# Reshaping a minibinder against Jeotgalibaca acylphosphatase

The starting design is a helical, 85-residue minibinder aimed at acylphosphatase from Jeotgalibaca.

Target sequence: MKKKMIVVKGRVQGVGFRYVTKQLADELEIKGTVANQDDGSVYIEAQGSDEQMERFITKLKNNPTPFSKVETIDITDSEKLDNFISFKITN

Starting design: SEEEEIEELAEKELDKKDFKFVLKAKKFYLKGKDGSAKKIKKQLKKIENLVFGSGLDNDVLIYLIGKLWVLLKRKYDKAVAKENQ

The predicted pose of the binder on its target:
Amino acid sequence: MKKKMIVVKGRVQGVGFRYVTKQLADELEIKGTVANQDDGSVYIEAQGSDEQMERFITKLKNNPTPFSKVETIDITDSEKLDNFISFKITN
Amino acid sequence: SEEEEIEELAEKELDKKDFKFVLKAKKFYLKGKDGSAKKIKKQLKKIENLVFGSGLDNDVLIYLIGKLWVLLKRKYDKAVAKENQ
């Protein structure tokens, strides 16, 4: 399984986005982290099966809270595997 | 009811300050839920303004308010469909 580094831009802070991201990750057995960034974006590191990762990203793109408005998602793959044992909100 | 379940979860999970915001959102929901599309839309905007106008930064709180908004939005869509017949 590869780690994905995901940057979500738009109206994504102060809209419940991190909490729903954790709920989706737990439902889909995605491990990793989510954090608010100082530039207003949300940064996600995620590990999981290719199938569940595709579902996770699709759900994030489709405005997972009624108050969010996702404008862009930038995804970078990493060949490194991390030792994530859960999905956590870090900031 | 779903709105009562949301209130019960909010009371369990949130401190008193944040819980009051859920109660306020519930009042807007109740005021709109049986109204015309126009009346429901007014209350949807009040719930939105509560989230964006109050400086809230607790994701659990905003999520629970969002659930109330979704319940009311469903009633709005039904009212719009009925009025467009």

Binder helices 3 and 4 rest against two target loops and a neighboring helix. The binder's Val51, Phe52, Ile62 and Trp69 surround target Phe67, while its Asp59, Val60 and Tyr63 meet target Tyr19. Asp59 also forms a salt bridge with target Arg18.

All structures and effects here come from comparing computed models, not from measurements. Each step is judged against the working design, the best so far, and its substitutions carry forward only if it ranks higher.

## Step 1: Val51→Asn + Asp59→Thr

What happens with two neutral, polar replacements?

Result: The pair is predicted to bind worse. No reliable pose emerges. Val51 had touched target Phe67 and Asp59 had paired with target Arg18, so either change could be responsible.

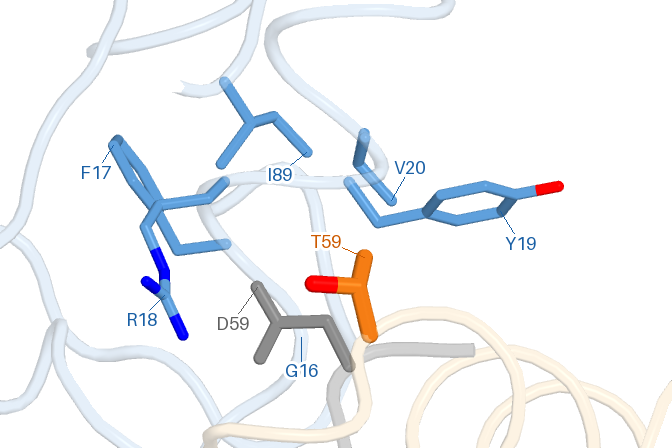
Asp59→Thr overlaid on the earlier pose near target Arg18 and Tyr19, with the old side chain gray, the new one orange and target residues blue. Only one of the repeated predictions is pictured each time, with dashes for its possible hydrogen bonds; the text follows the consensus of the predictions, so the two can differ.

## Step 2: Val51→Ile + Phe52→Ser

Can helix 3 gain bulk at one position and shed it at the next?

Result: This variant ranks lower. Its placement is uncertain. Phe52 had covered target Arg11, Val15 and Phe67, a surface probably too broad for serine.

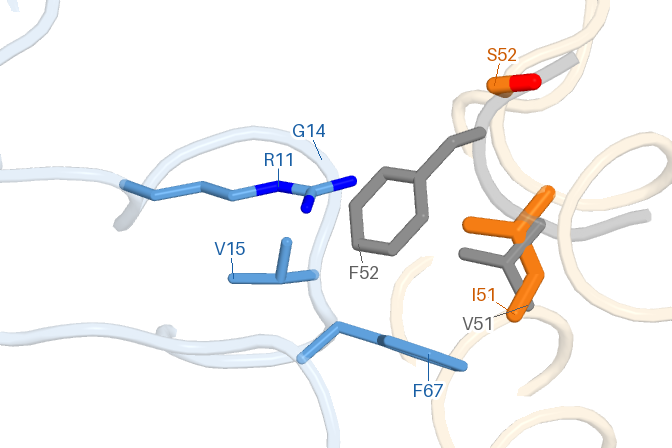
Val51→Ile + Phe52→Ser beside target Arg11, Val15 and Phe67.

## Step 3: Ile62→Val

Does one methyl group matter here?

Result: Predicted binding is essentially unchanged, and Ile62 stays. Valine gives up target Gly14 but still touches Val15, Gly16 and Phe67, which apparently suffices.

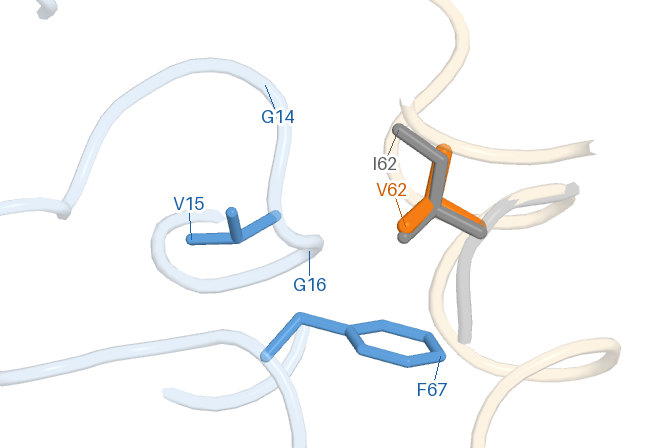
Ile62→Val against target Gly14, Val15, Gly16 and Phe67.

## Step 4: Asp57→Glu + Gly66→Glu

What do two glutamates do?

Result: They are predicted to boost binding, and both join the working design. Binder Gly66 only grazed target Pro66 and Phe67, whereas Glu66 lies against both, plausibly filling a gap with its methylene groups. Glu57, like the aspartate before it, just brushes target Arg18.

Elsewhere, binder Glu48 reaches target Phe67 as Ile62 leaves it, and Asp59 gains a hydrogen bond to the backbone of target Arg18. Neither substitution can take sole credit.

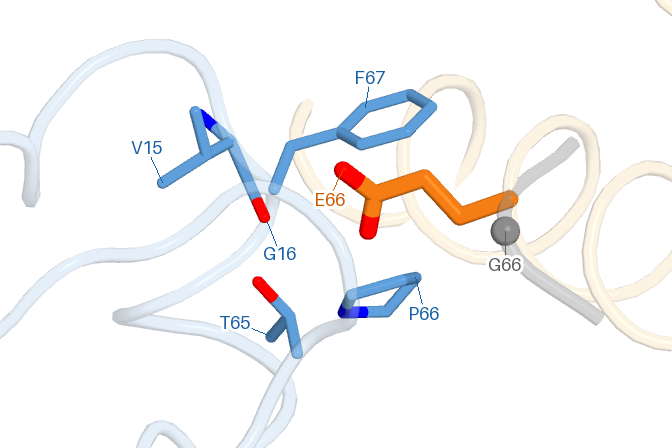
Gly66→Glu beside target Pro66 and Phe67.

## Step 5: Phe52→Lys + Val80→Ala

How does a lysine in helix 3 fare alongside a trim to helix 4?

Result: The combination is computed to be very unfavorable. The model cannot settle on a pose. Val80 had no consistent target contact, so suspicion falls on replacing the Phe52 ring with a positive charge near target Arg11.

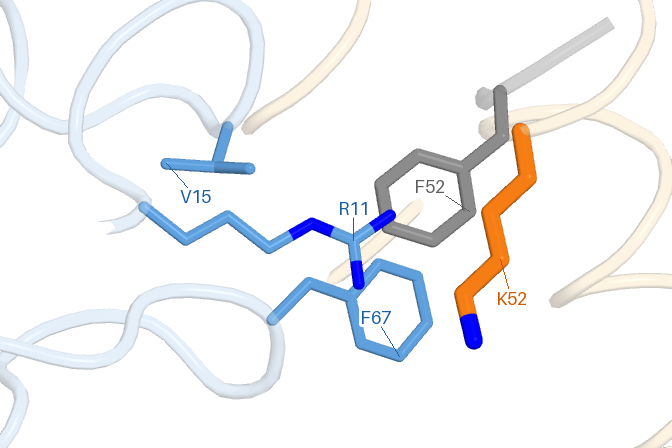
Phe52→Lys near target Arg11, Val15 and Phe67.

## Step 6: Asp59→Asn + Ile62→Tyr + Glu66→Arg

What if three contacts along helix 4 change together?

Result: The trio is predicted to bind far worse. No dependable complex is found. Asparagine cannot form the salt bridge to target Arg18, tyrosine may crowd the target's Gly14–Gly16 loop, and arginine reverses the charge beside target Pro66.

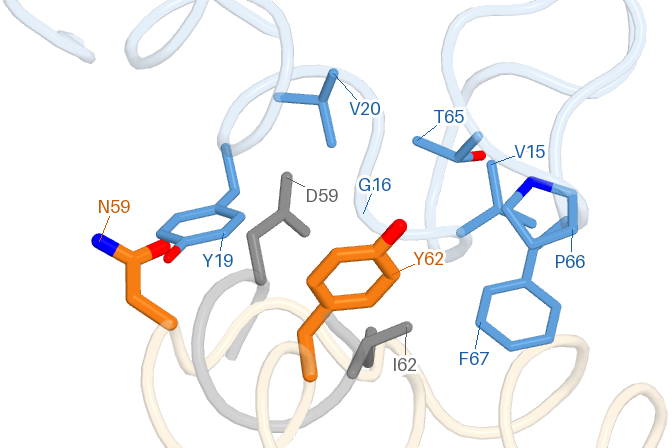
Ile62→Tyr + Asp59→Asn near target Val15, Gly16 and Tyr19.

## Step 7: Phe52→Leu + Glu66→Ala

How do smaller, nonpolar side chains compare?

Result: They are predicted to diminish binding. Leu52 keeps target Arg11 but loses Val15 and Phe67, and Ala66 keeps target Phe67 but loses Pro66. Binder Asp59 picks up packing on target Tyr19 but loses Gly16 and two backbone hydrogen bonds, suggesting that thinner packing lets the interface shift.

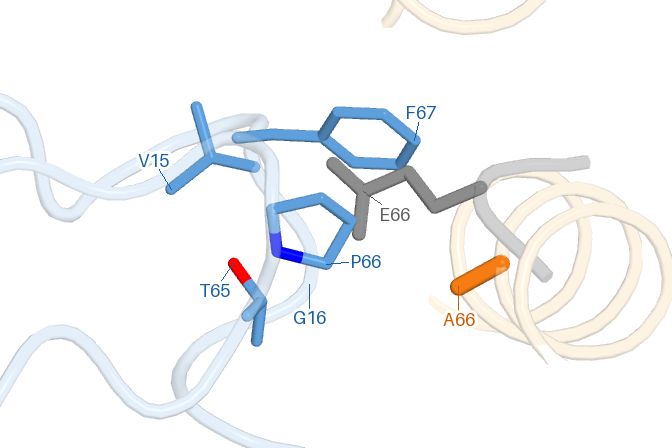
Glu66→Ala beside target Pro66 and Phe67.

## Step 8: Phe52→Tyr + Val60→Trp

Is there room for larger aromatics?

Result: The variant ranks much lower. Its pose is unresolved. Tyrosine brings a hydroxyl toward target Val15 and Phe67, and tryptophan adds considerable bulk where Val60 met target Tyr19. Either might fit poorly.

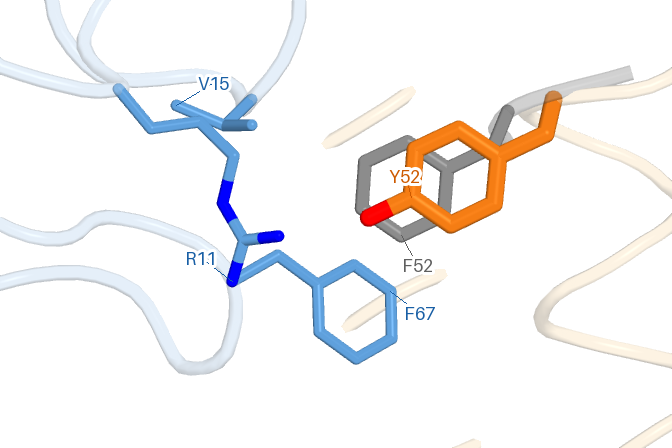
Phe52→Tyr overlaid on the earlier pose near target Arg11, Val15 and Phe67.

## Step 9: Val51→Ile

What does this isoleucine do on its own?

Result: It is predicted to bind better and is carried forward. Both side chains touch target Phe67, so the extra methyl group may simply fit the ring more snugly. That points to Phe52→Ser as the liability in step 2, although the background has since changed.

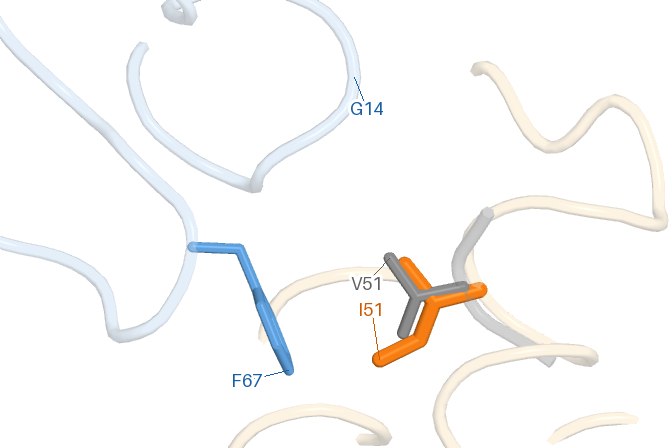
Val51→Ile beside target Gly14 and Phe67.

## Step 10: Glu13→Lys + Asp59→Ser + Leu68→Phe

What follows from changing helices 1 and 4 together?

Result: The set is predicted to be advantageous, and all three enter the working design. Lys13 reaches target Tyr19, which Glu13 did not steadily touch. Position 68 stays off the target.

Ser59 gives up the salt bridge, the contact with target Gly16 and hydrogen bonds to the backbone of target Phe17 and Arg18. It packs against target Arg18 and Tyr19 and keeps the hydrogen bond to the Tyr19 backbone. The salt bridge is thus dispensable in this combination, though the source of the gain is not isolated.

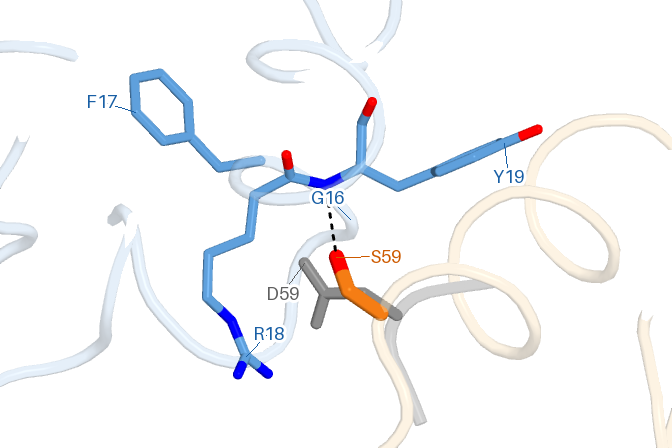
Asp59→Ser beside target Gly16, Phe17, Arg18 and Tyr19.

## Step 11: Glu48→Asp + Phe52→Leu

Can two helix 3 side chains be made smaller?

Result: This is predicted to be highly damaging. No convincing pose remains. Both original residues touched target Phe67, by now Phe52's only partner, and the replacements may fall short of it.

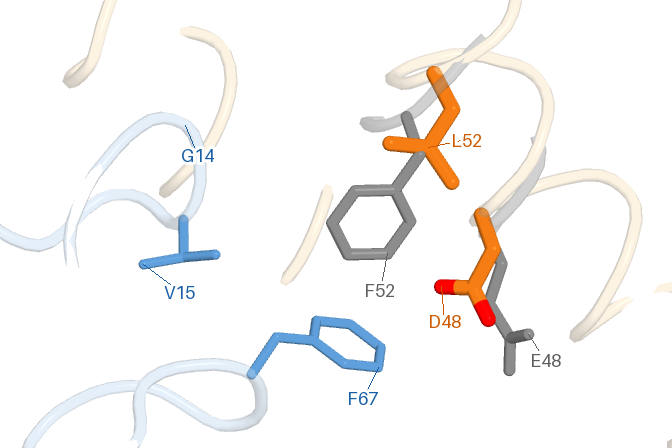
Phe52→Leu + Glu48→Asp overlaid on the earlier pose near target Val15 and Phe67.

## Step 12: Glu48→Arg + Ile51→Leu + Ile62→Ala

How does a charge reversal combine with altered packing?

Result: The variant ranks far lower. Arg48 and Leu51 still touch target Phe67, but Arg48 sits near target Arg11, where like charges probably repel. Ala62 retains target Val15 while losing Gly14 and Gly16, and binder Lys13 leaves target Tyr19.

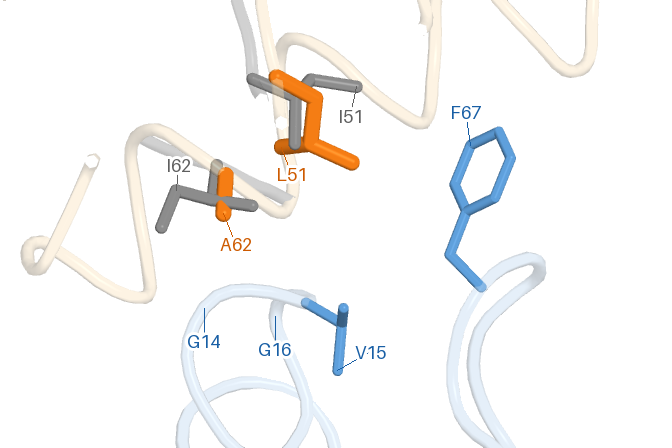
Ile62→Ala + Ile51→Leu near target Gly14, Val15, Gly16 and Phe67.

## Step 13: Lys13→Leu + Tyr63→Trp

What about more hydrophobic residues facing the target helix?

Result: They are predicted to diminish binding sharply. The binder has no trustworthy placement. Lys13 had touched target Tyr19, and Tyr63 had lain against target Tyr19 and Val20, where tryptophan may be too large.

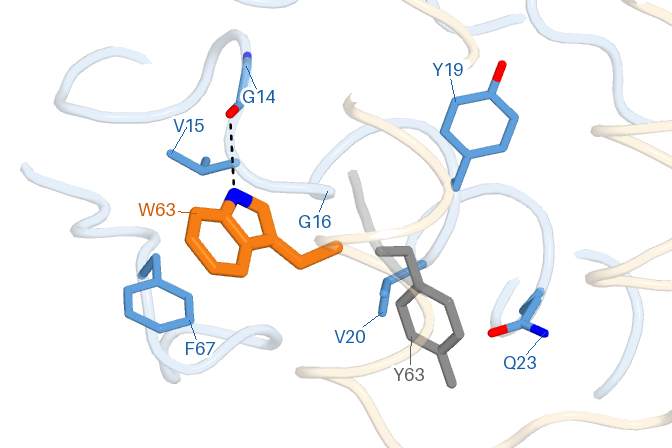
Tyr63→Trp near target Tyr19, Val20 and Gln23.

## Step 14: Lys13→Met

Does position 13 need its charge?

Result: Methionine is predicted to be tolerated, with no real gain, so Lys13 stays. Both touch target Tyr19, suggesting that a long, flexible chain matters more than charge.

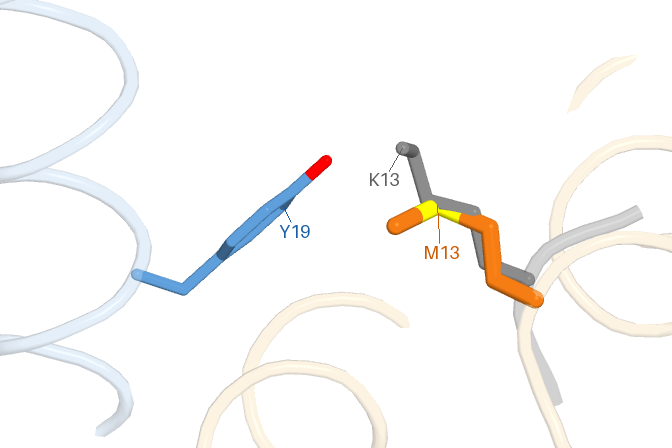
Lys13→Met against target Tyr19.

## Step 15: Glu48→Arg + Glu57→Arg

What if two glutamates become arginines?

Result: The swap is computed to be strongly unfavorable. The pose becomes uncertain. Glu48 had touched target Phe67, and Glu57 had come to share a backbone hydrogen bond with target Arg18. Repulsion from target Arg11 and Arg18 is a plausible cause.

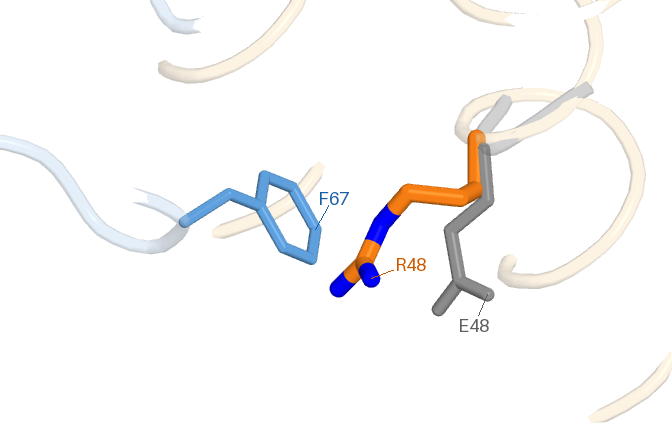
Glu48→Arg overlaid on the earlier pose beside target Phe67.

## Step 16: Phe52→Tyr + Glu57→Tyr + Ser59→Asn

How do larger polar side chains fare?

Result: Together they are predicted to bind much worse. No reliable arrangement appears. The changes affect the contacts with target Phe67, Arg18 and Tyr19 at once, so the cause cannot be singled out.

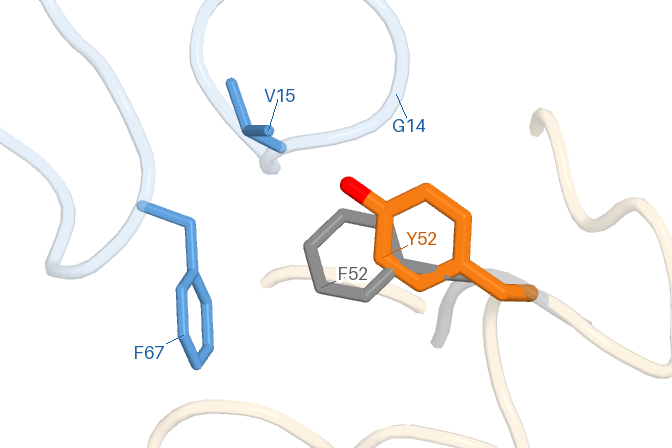
Phe52→Tyr overlaid on the earlier pose near target Val15 and Phe67.

## Step 17: Ser59→Thr + Glu66→Lys

What do an added methyl group and a reversed charge do?

Result: The pair ranks far lower. The model finds no secure pose. Threonine's branch might disturb the hydrogen bond to target Tyr19's backbone, while lysine replaces a glutamate now nestled against target Val15, Pro66 and Phe67.

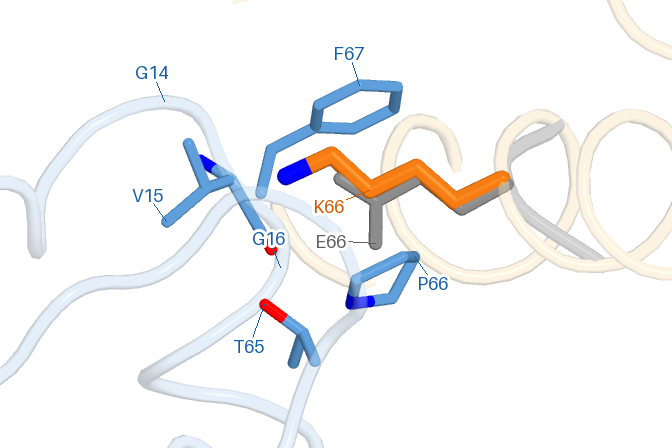
Glu66→Lys overlaid on the earlier pose near target Val15, Pro66 and Phe67.

## Step 18: Gly53→Lys + Glu66→Phe

How does added bulk in helices 3 and 4 play out?

Result: It is predicted to be severely damaging. The complex is poorly defined. A rigid ring may not fit where Glu66 met target Pro66 and Phe67. Gly53 had no regular target contact, but lysine there could disturb the binder's own packing.

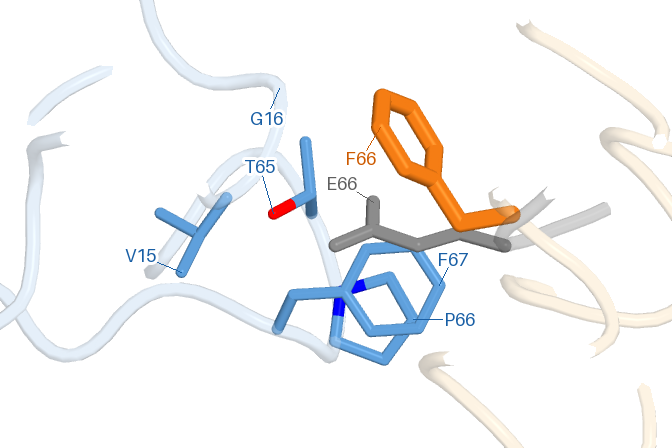
Glu66→Phe near target Val15, Pro66 and Phe67.

## The final design

The best design comes from step 10 and carries Glu13→Lys + Val51→Ile + Asp57→Glu + Asp59→Ser + Gly66→Glu + Leu68→Phe. It is predicted to bind far better than the start, with a confidently modelled interface.

Final sequence: SEEEEIEELAEKKLDKKDFKFVLKAKKFYLKGKDGSAKKIKKQLKKIENLIFGSGLENSVLIYLIEKFWVLLKRKYDKAVAKENQ

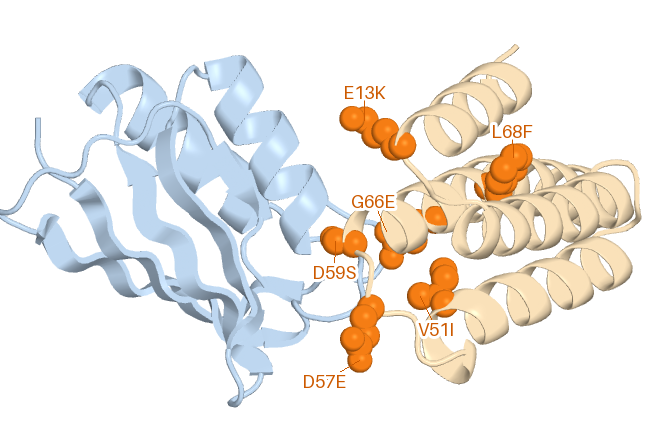
The final complex, with the target pale blue, the binder pale orange and the substituted side chains as orange spheres.

## What this target wants

The predictions favor close packing around target Phe67 and Pro66, supplied by the binder's Glu48, Ile51, Phe52, Glu66, Trp69 and Val70. Isoleucine at 51 is the only gain shown in isolation. Every variant replacing Phe52 or Glu66 ranks lower, though always with other substitutions present.

Against the target's Gly14–Gly16 loop, they favor a branched, nonpolar side chain at binder position 62, either isoleucine or valine. Around target Arg18 and Tyr19, the preferred binder has Glu57, a small hydrogen-bonding serine at 59, Val60, Tyr63 and a flexible lysine or methionine at 13.

Judging from combined substitutions, the predictions argue against positive charge at binder positions 48, 52, 57 and 66, larger aromatics at 60, 62 and 63, and smaller side chains at 48, 52 and 66.